Interviewer: The target is a HAD-IIIA family hydrolase from Bacteroidales: MMDESVEKNKKAQLPQNKKQKIKLLLSDIDGVMTDGGMYYSEFGDEMKKFHTRDGMGLKILQSKGIKVGIITSEDNKIAEMRYNKLQLDYLYKGRKNGGKLAAALEICEKEGISLQETAYIGDDVNCYELLCSVGLAACPADAMELIKSVPGIVQMKAKGGEGCVREFVEYILKNYC

The starting minibinder is: GPLTPREERERRLRAIADVMDKDPKAGQRALEEELRAAPDALDAFRQFQRVAQDLGLEELRALGGVAYARVLKEQ

This is the structural model for those sequences.
Amino acid sequence: MMDESVEKNKKAQLPQNKKQKIKLLLSDIDGVMTDGGMYYSEFGDEMKKFHTRDGMGLKILQSKGIKVGIITSEDNKIAEMRYNKLQLDYLYKGRKNGGKLAAALEICEKEGISLQETAYIGDDVNCYELLCSVGLAACPADAMELIKSVPGIVQMKAKGGEGCVREFVEYILKNYC
Amino acid sequence: GPLTPREERERRLRAIADVMDKDPKAGQRALEEELRAAPDALDAFRQFQRVAQDLGLEELRALGGVAYARVLKEQ
Repeated sequence: MMDESVEKNKKAQLPQNKKQKIKLLLSDIDGVMTDGGMYYSEFGDEMKKFHTRDGMGLKILQSKGIKVGIITSEDNKIAEMRYNKLQLDYLYKGRKNGGKLAAALEICEKEGISLQETAYIGDDVNCYELLCSVGLAACPADAMELIKSVPGIVQMKAKGGEGCVREFVEYILKNYC
Repeated sequence: GPLTPREERERRLRAIADVMDKDPKAGQRALEEELRAAPDALDAFRQFQRVAQDLGLEELRALGGVAYARVLKEQ
């Protein structure tokens, strides 16, 4: 007769992964909160379009005690305007050599949490390391193939700028709160 | 037949994941050493992340990120 320790070991080999509560959501801007397009005027204006449902979704997460931040590879004023308008918790503009991953780790240290308790949505090659490392990774429907290949990533049905951040908020509320 | 270098690294990464699951700090140090030794640290990092996923130890991916960030900072 197989002893009890062997039977327990067989049961322990079944997937035992437990969803972590999400305490922090980080999001890119270009290609995620926006469709990646830029409007130019002949007078030097630069404009991006943000989706109103994304904005409301981020506020809903904050009302649940989940911290919300923007991590972007670009250093532009428009990111600051979105951050300020929504009163988000963090804004980090990317740095080379793993700047998004490093920024996320700084936020986690400040909040006393881990990357396992962090959700992140990104679409671009410089997001890859952070997407691989967070407890919950997502990408818009039109993300690059490399990004779609991240282990365990959740692919949104909405494209960047078409409410994919709101879709991810709803996913978090349903599955990780 | 003998294992390819990539298959040898996968075997070591599986062992590292097992260590990390039981002793996170020891596993993190072992992964850092593996990443430092790899000709392409990003590729070794990708391989570890896939190994952790395949083993059903998805929570180890965060520690993988910490290890990679520390190695990348040294470079």

Designer: None of these binders has been made or tested; all structures and binding effects are predictions.

Interviewer: If the binder takes histidine in place of Gln53 and asparagine in place of Val66, which way does binding move?

Designer: Sharply upward, most likely. His53 rests against target Pro151, as glutamine does. Asn66, like valine, only grazes target Leu105, and now brushes Leu115 too. Such similar contacts don't explain the gain, and neither mutation can be credited alone. This design becomes the baseline.

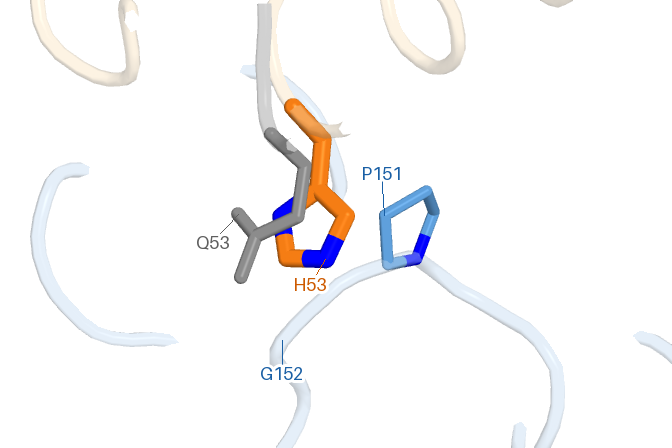
Histidine (orange) in place of binder Gln53 (gray), with target Pro151 and Gly152 in blue. Throughout, dashed lines are the polar contacts of just the one model drawn; the discussion ignores those that don't recur across predictions.

Interviewer: With histidine in place of Arg46 and alanine in place of Arg50, should that baseline keep, gain or lose binding?

Designer: It likely loses a great deal. His46 still lies against target Tyr128 and adds a hydrogen bond to it. Ala50, however, gives up arginine's hydrogen bond to the target's Ser149 backbone and scarcely reaches Pro151. That may be the cost, though either mutation could contribute.

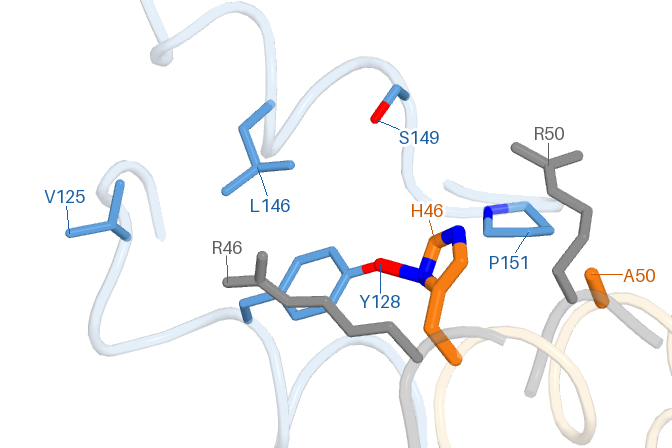
Histidine and alanine in place of binder Arg46 and Arg50, with target Tyr128, Ser149 and Pro151.

Interviewer: What would phenylalanine in place of Arg50 and valine in place of Asn66 do to binding?

Designer: Probably strengthen it. Phe50 forgoes the bond to target Ser149 but sits against Pro151, and aromatic rings often pair well with proline. The restored Val66 just skims target Leu105. Meanwhile, binder Arg61 moves a hydrogen bond from the target's Pro151 backbone to that of Val134. The contributions can't be separated, and both mutations carry forward.

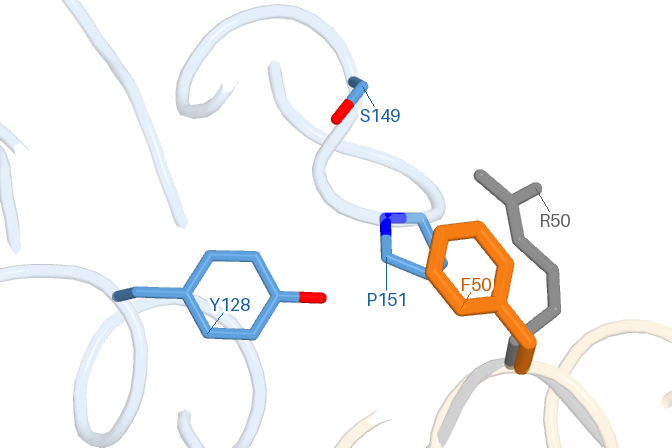
Phenylalanine in place of binder Arg50, with target Tyr128, Ser149 and Pro151.

Interviewer: Suppose the baseline acquires glutamine in place of His53 and lysine in place of Arg61. Where does binding go?

Designer: Steeply downward, most likely. Gln53 still meets target Pro151, but Lys61 bonds to that proline's backbone instead of those of Cys132 and Val134, and the binder shifts. Lysine's single amino group may be unable to bridge the sites that arginine's broad tip spans.

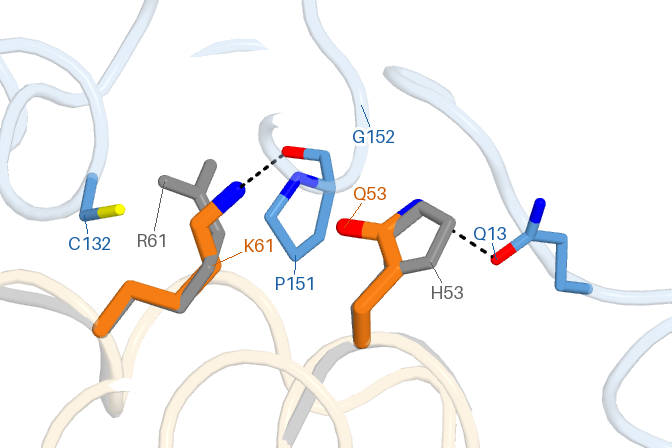
Glutamine and lysine in place of binder His53 and Arg61, with the old binder overlaid on the new pose, near target Cys132 and Pro151.

Interviewer: Is a design with arginine in place of Gln49 and tyrosine in place of His53 expected to keep, gain or lose binding?

Designer: Likely to lose it heavily. In the baseline, Gln49 nestles against target Cys132 and hydrogen-bonds to its backbone, while His53 meets target Pro151. The larger replacements may not fit, but this design has no reliable predicted placement to show that.

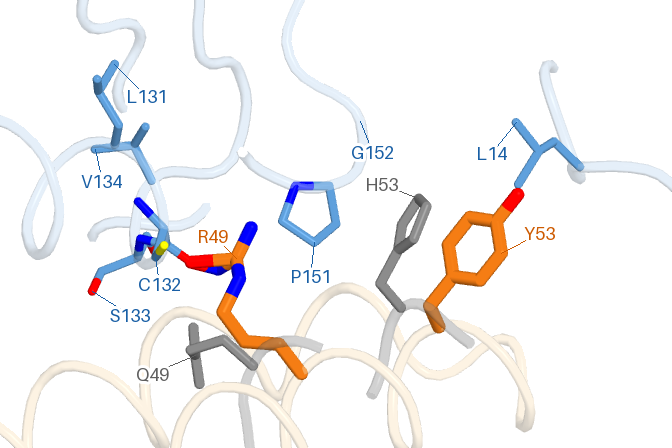
Arginine and tyrosine in place of binder Gln49 and His53, with target Cys132 and Pro151.

Interviewer: What do you expect from aspartate in place of Gly65 and asparagine in place of Leu72?

Designer: Probably much weaker binding. Gly65 lightly touches target Leu101, Leu105 and Ser133, and Leu72 grazes target Gly98. The new complex is too uncertain to read. My inference is that a charged side chain is unwelcome where glycine lets the helix approach those leucines.

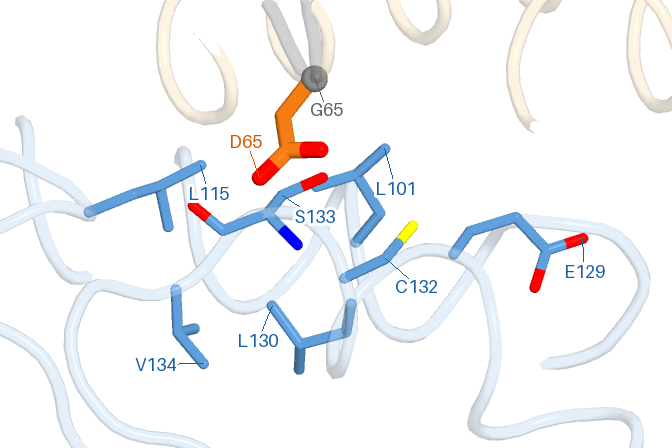
Aspartate in place of binder Gly65, overlaid on the baseline pose, with target Leu101, Glu129 and Ser133.

Interviewer: With just serine in place of Arg61, which direction does binding take?

Designer: Downward, most likely. Ser61 touches target Ser133 but seems too short for arginine's hydrogen bonds to the Cys132 and Val134 backbone. Binder Gln49 also loses its bond to target Cys132, suggesting that Arg61 helps hold it in position.

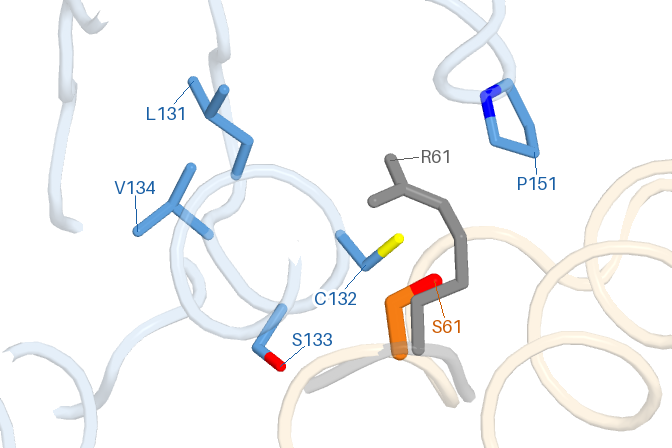
Serine in place of binder Arg61, with target Cys132, Ser133 and Val134.

Interviewer: Would the binder keep, gain or lose binding with alanine in place of Arg46?

Designer: It likely gains. Alanine retains the contact with target Tyr128, and binder Leu42 now settles against that ring too. A small side chain may let this stretch of helix fit more snugly around the tyrosine. Ala46 joins the baseline.

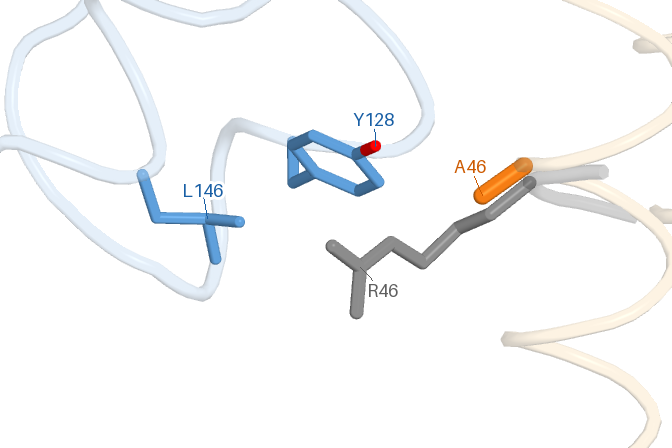
Alanine in place of binder Arg46, with target Tyr128 and Leu146.

Interviewer: How would phenylalanine in place of His53 and serine in place of Ala62 affect binding?

Designer: They probably weaken it. Phe53 keeps target Pro151 and adds Gly152, while Ser62 meets target Leu115 and Gln116 just as alanine does. Binder Arg61 even gains a hydrogen bond to the target's Pro151 backbone, so the contacts don't account for the decline.

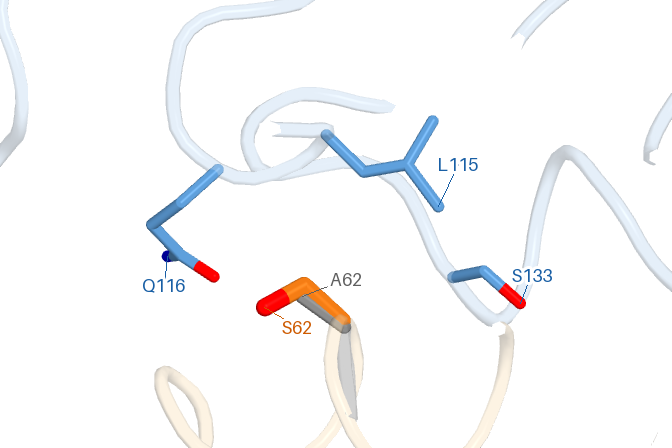
Serine in place of binder Ala62, with target Leu115, Gln116 and Ser133.

Interviewer: If the baseline takes methionine in place of Ala46, where does binding head?

Designer: Far downward, most likely. Methionine also lies against target Tyr128, but binder Leu42 loses its hold on that ring. Together with the arginine comparison, this suggests that a long side chain gets in the way here, charged or not.

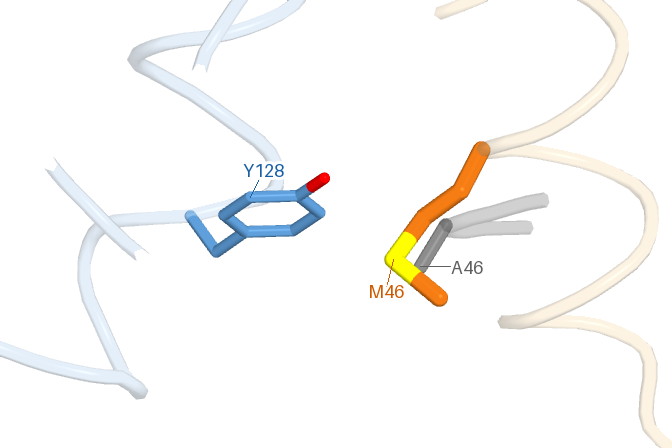
Methionine in place of binder Ala46, with target Tyr128.

Interviewer: Should a design with tryptophan in place of Phe50 keep, gain or lose binding?

Designer: It likely keeps about the same strength. Either ring rests on target Pro151, so phenylalanine may already cover what the proline offers. Phe50 stays.

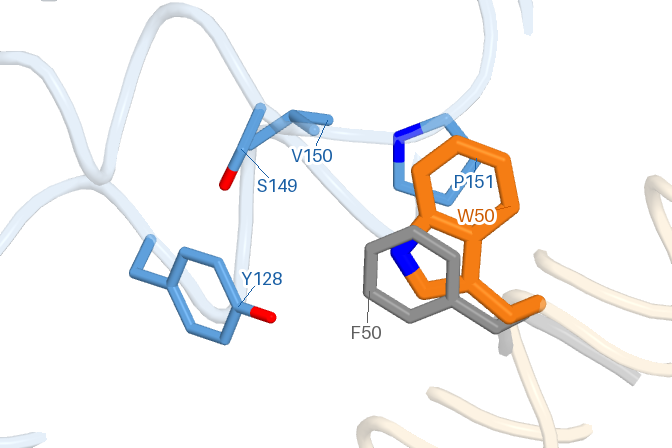
Tryptophan in place of binder Phe50, with target Tyr128, Ser149 and Pro151.

Interviewer: What would valine in place of Gln49 and tryptophan in place of Arg61 do to binding?

Designer: Probably weaken it greatly. The original residues both hydrogen-bond to the target backbone around Cys132. Valine's side chain cannot do that, and tryptophan's is a bulky, more limited donor. This is chemical inference, since the prediction gives no dependable binding position.

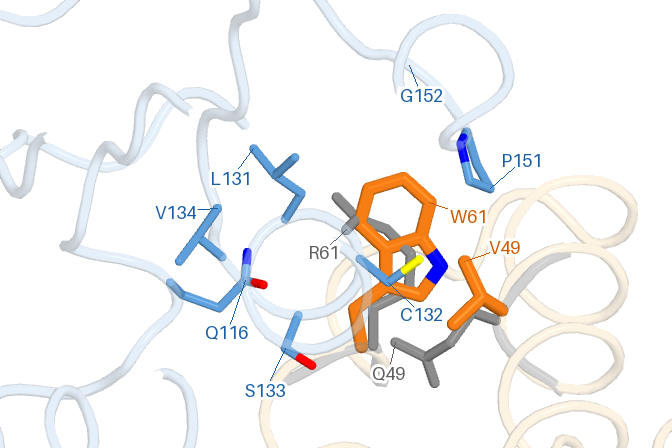
Valine and tryptophan in place of binder Gln49 and Arg61, overlaid on the baseline pose, with target Cys132 and Val134.

Interviewer: Imagine tryptophan in place of Leu42 and asparagine in place of Gly65. Which way does binding move?

Designer: Sharply down, most likely. Leu42 fits against target Tyr128 and Glu129, and Gly65 skims target Leu101, Leu105 and Ser133. Both mutations add bulk, so crowding is plausible at either site, but the new contacts can't be assigned with confidence.

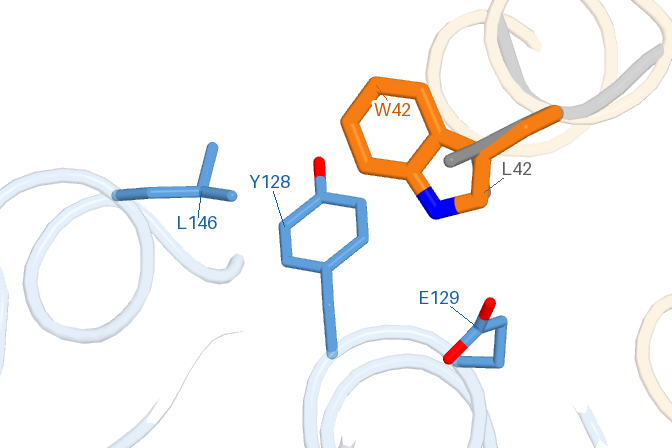
Tryptophan in place of binder Leu42, overlaid on the baseline pose, with target Tyr128, Glu129 and Leu146.

Interviewer: With histidine in place of Gln49 and methionine in place of Arg61, is binding kept, gained or lost?

Designer: Much of it is likely lost, and no trustworthy arrangement emerges. Methionine's side chain cannot donate arginine's hydrogen bonds to target Cys132 and Val134. Histidine can donate, but perhaps not with glutamine's geometry.

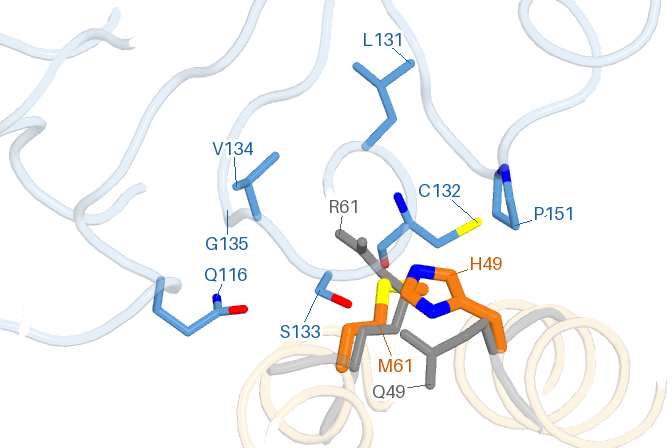
Histidine and methionine in place of binder Gln49 and Arg61, overlaid on the baseline pose, with target Cys132 and Val134.

Interviewer: What effect, if any, do you expect from tyrosine in place of Gln49 and threonine in place of Arg61?

Designer: Probably far weaker binding, again with the binder's placement uncertain. Both replacements can form hydrogen bonds, so polarity alone seems insufficient. Reaching the target backbone at Cys132 and Val134, as the original pair does, presumably takes a suitable length and shape too.

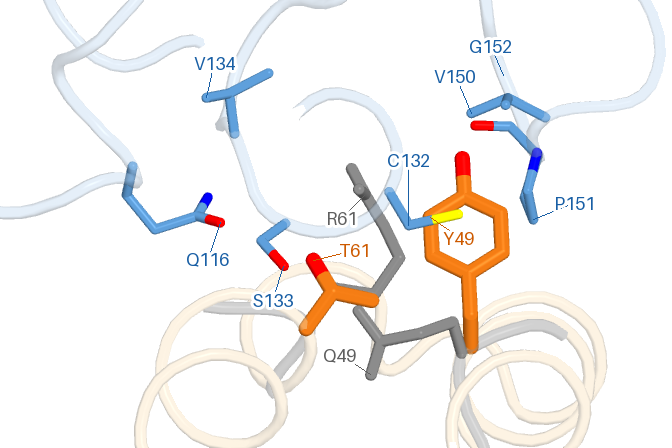
Tyrosine and threonine in place of binder Gln49 and Arg61, overlaid on the baseline pose, with target Cys132 and Val134.

Interviewer: If the baseline acquires histidine in place of Glu59, where does binding go?

Designer: Probably nowhere; it stays roughly flat. Glutamate leans on target Gln116, whereas histidine hardly reaches it, suggesting that this contact matters little. Glu59 stays.

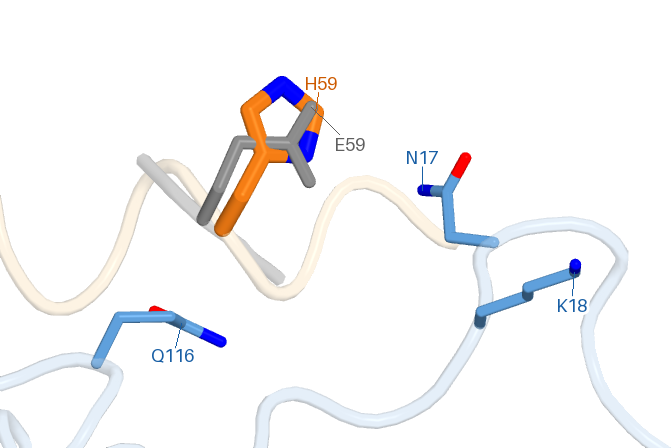
Histidine in place of binder Glu59, with target Asn17, Lys18 and Gln116.

Interviewer: Which design ranks highest overall?

Designer: The one with alanine in place of Arg46, phenylalanine in place of Arg50 and histidine in place of Gln53. It has a confidently modelled interface and is predicted to bind far better than the start: GPLTPREERERRLRAIADVMDKDPKAGQRALEEELRAAPDALDAFAQFQFVAHDLGLEELRALGGVAYARVLKEQ

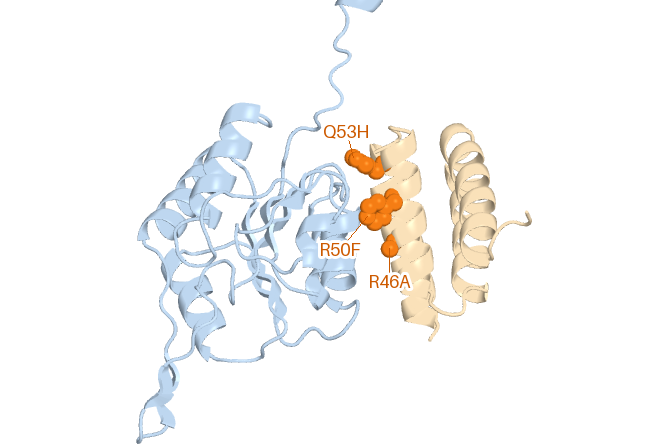
The final complex, with the target pale blue, the binder pale orange, and binder Ala46, Phe50 and His53 as orange spheres.

Interviewer: What does this target want from a binder?

Designer: The predictions favor hydrogen bonds to its backbone at Cys132 and Val134, supplied by binder Gln49 and Arg61. The case for arginine is more direct, since Gln49 never changes alone.

Along the binder's third helix, they favor a small residue at 46 beside Leu42, both against target Tyr128, and phenylalanine or tryptophan at 50 with His53 against target Pro151. Binder Phe45 and Tyr68 meet target Glu129, while binder Ala62 and Ala69 meet target Leu115 and Leu101 respectively, though no design isolates their roles. Binder position 59 appears more forgiving.

The predictions argue against long side chains at binder position 46 and against replacing the Gln49 and Arg61 pair. On the weaker evidence of paired mutations, they also favor leaving His53, Ala62 and Gly65 as they are.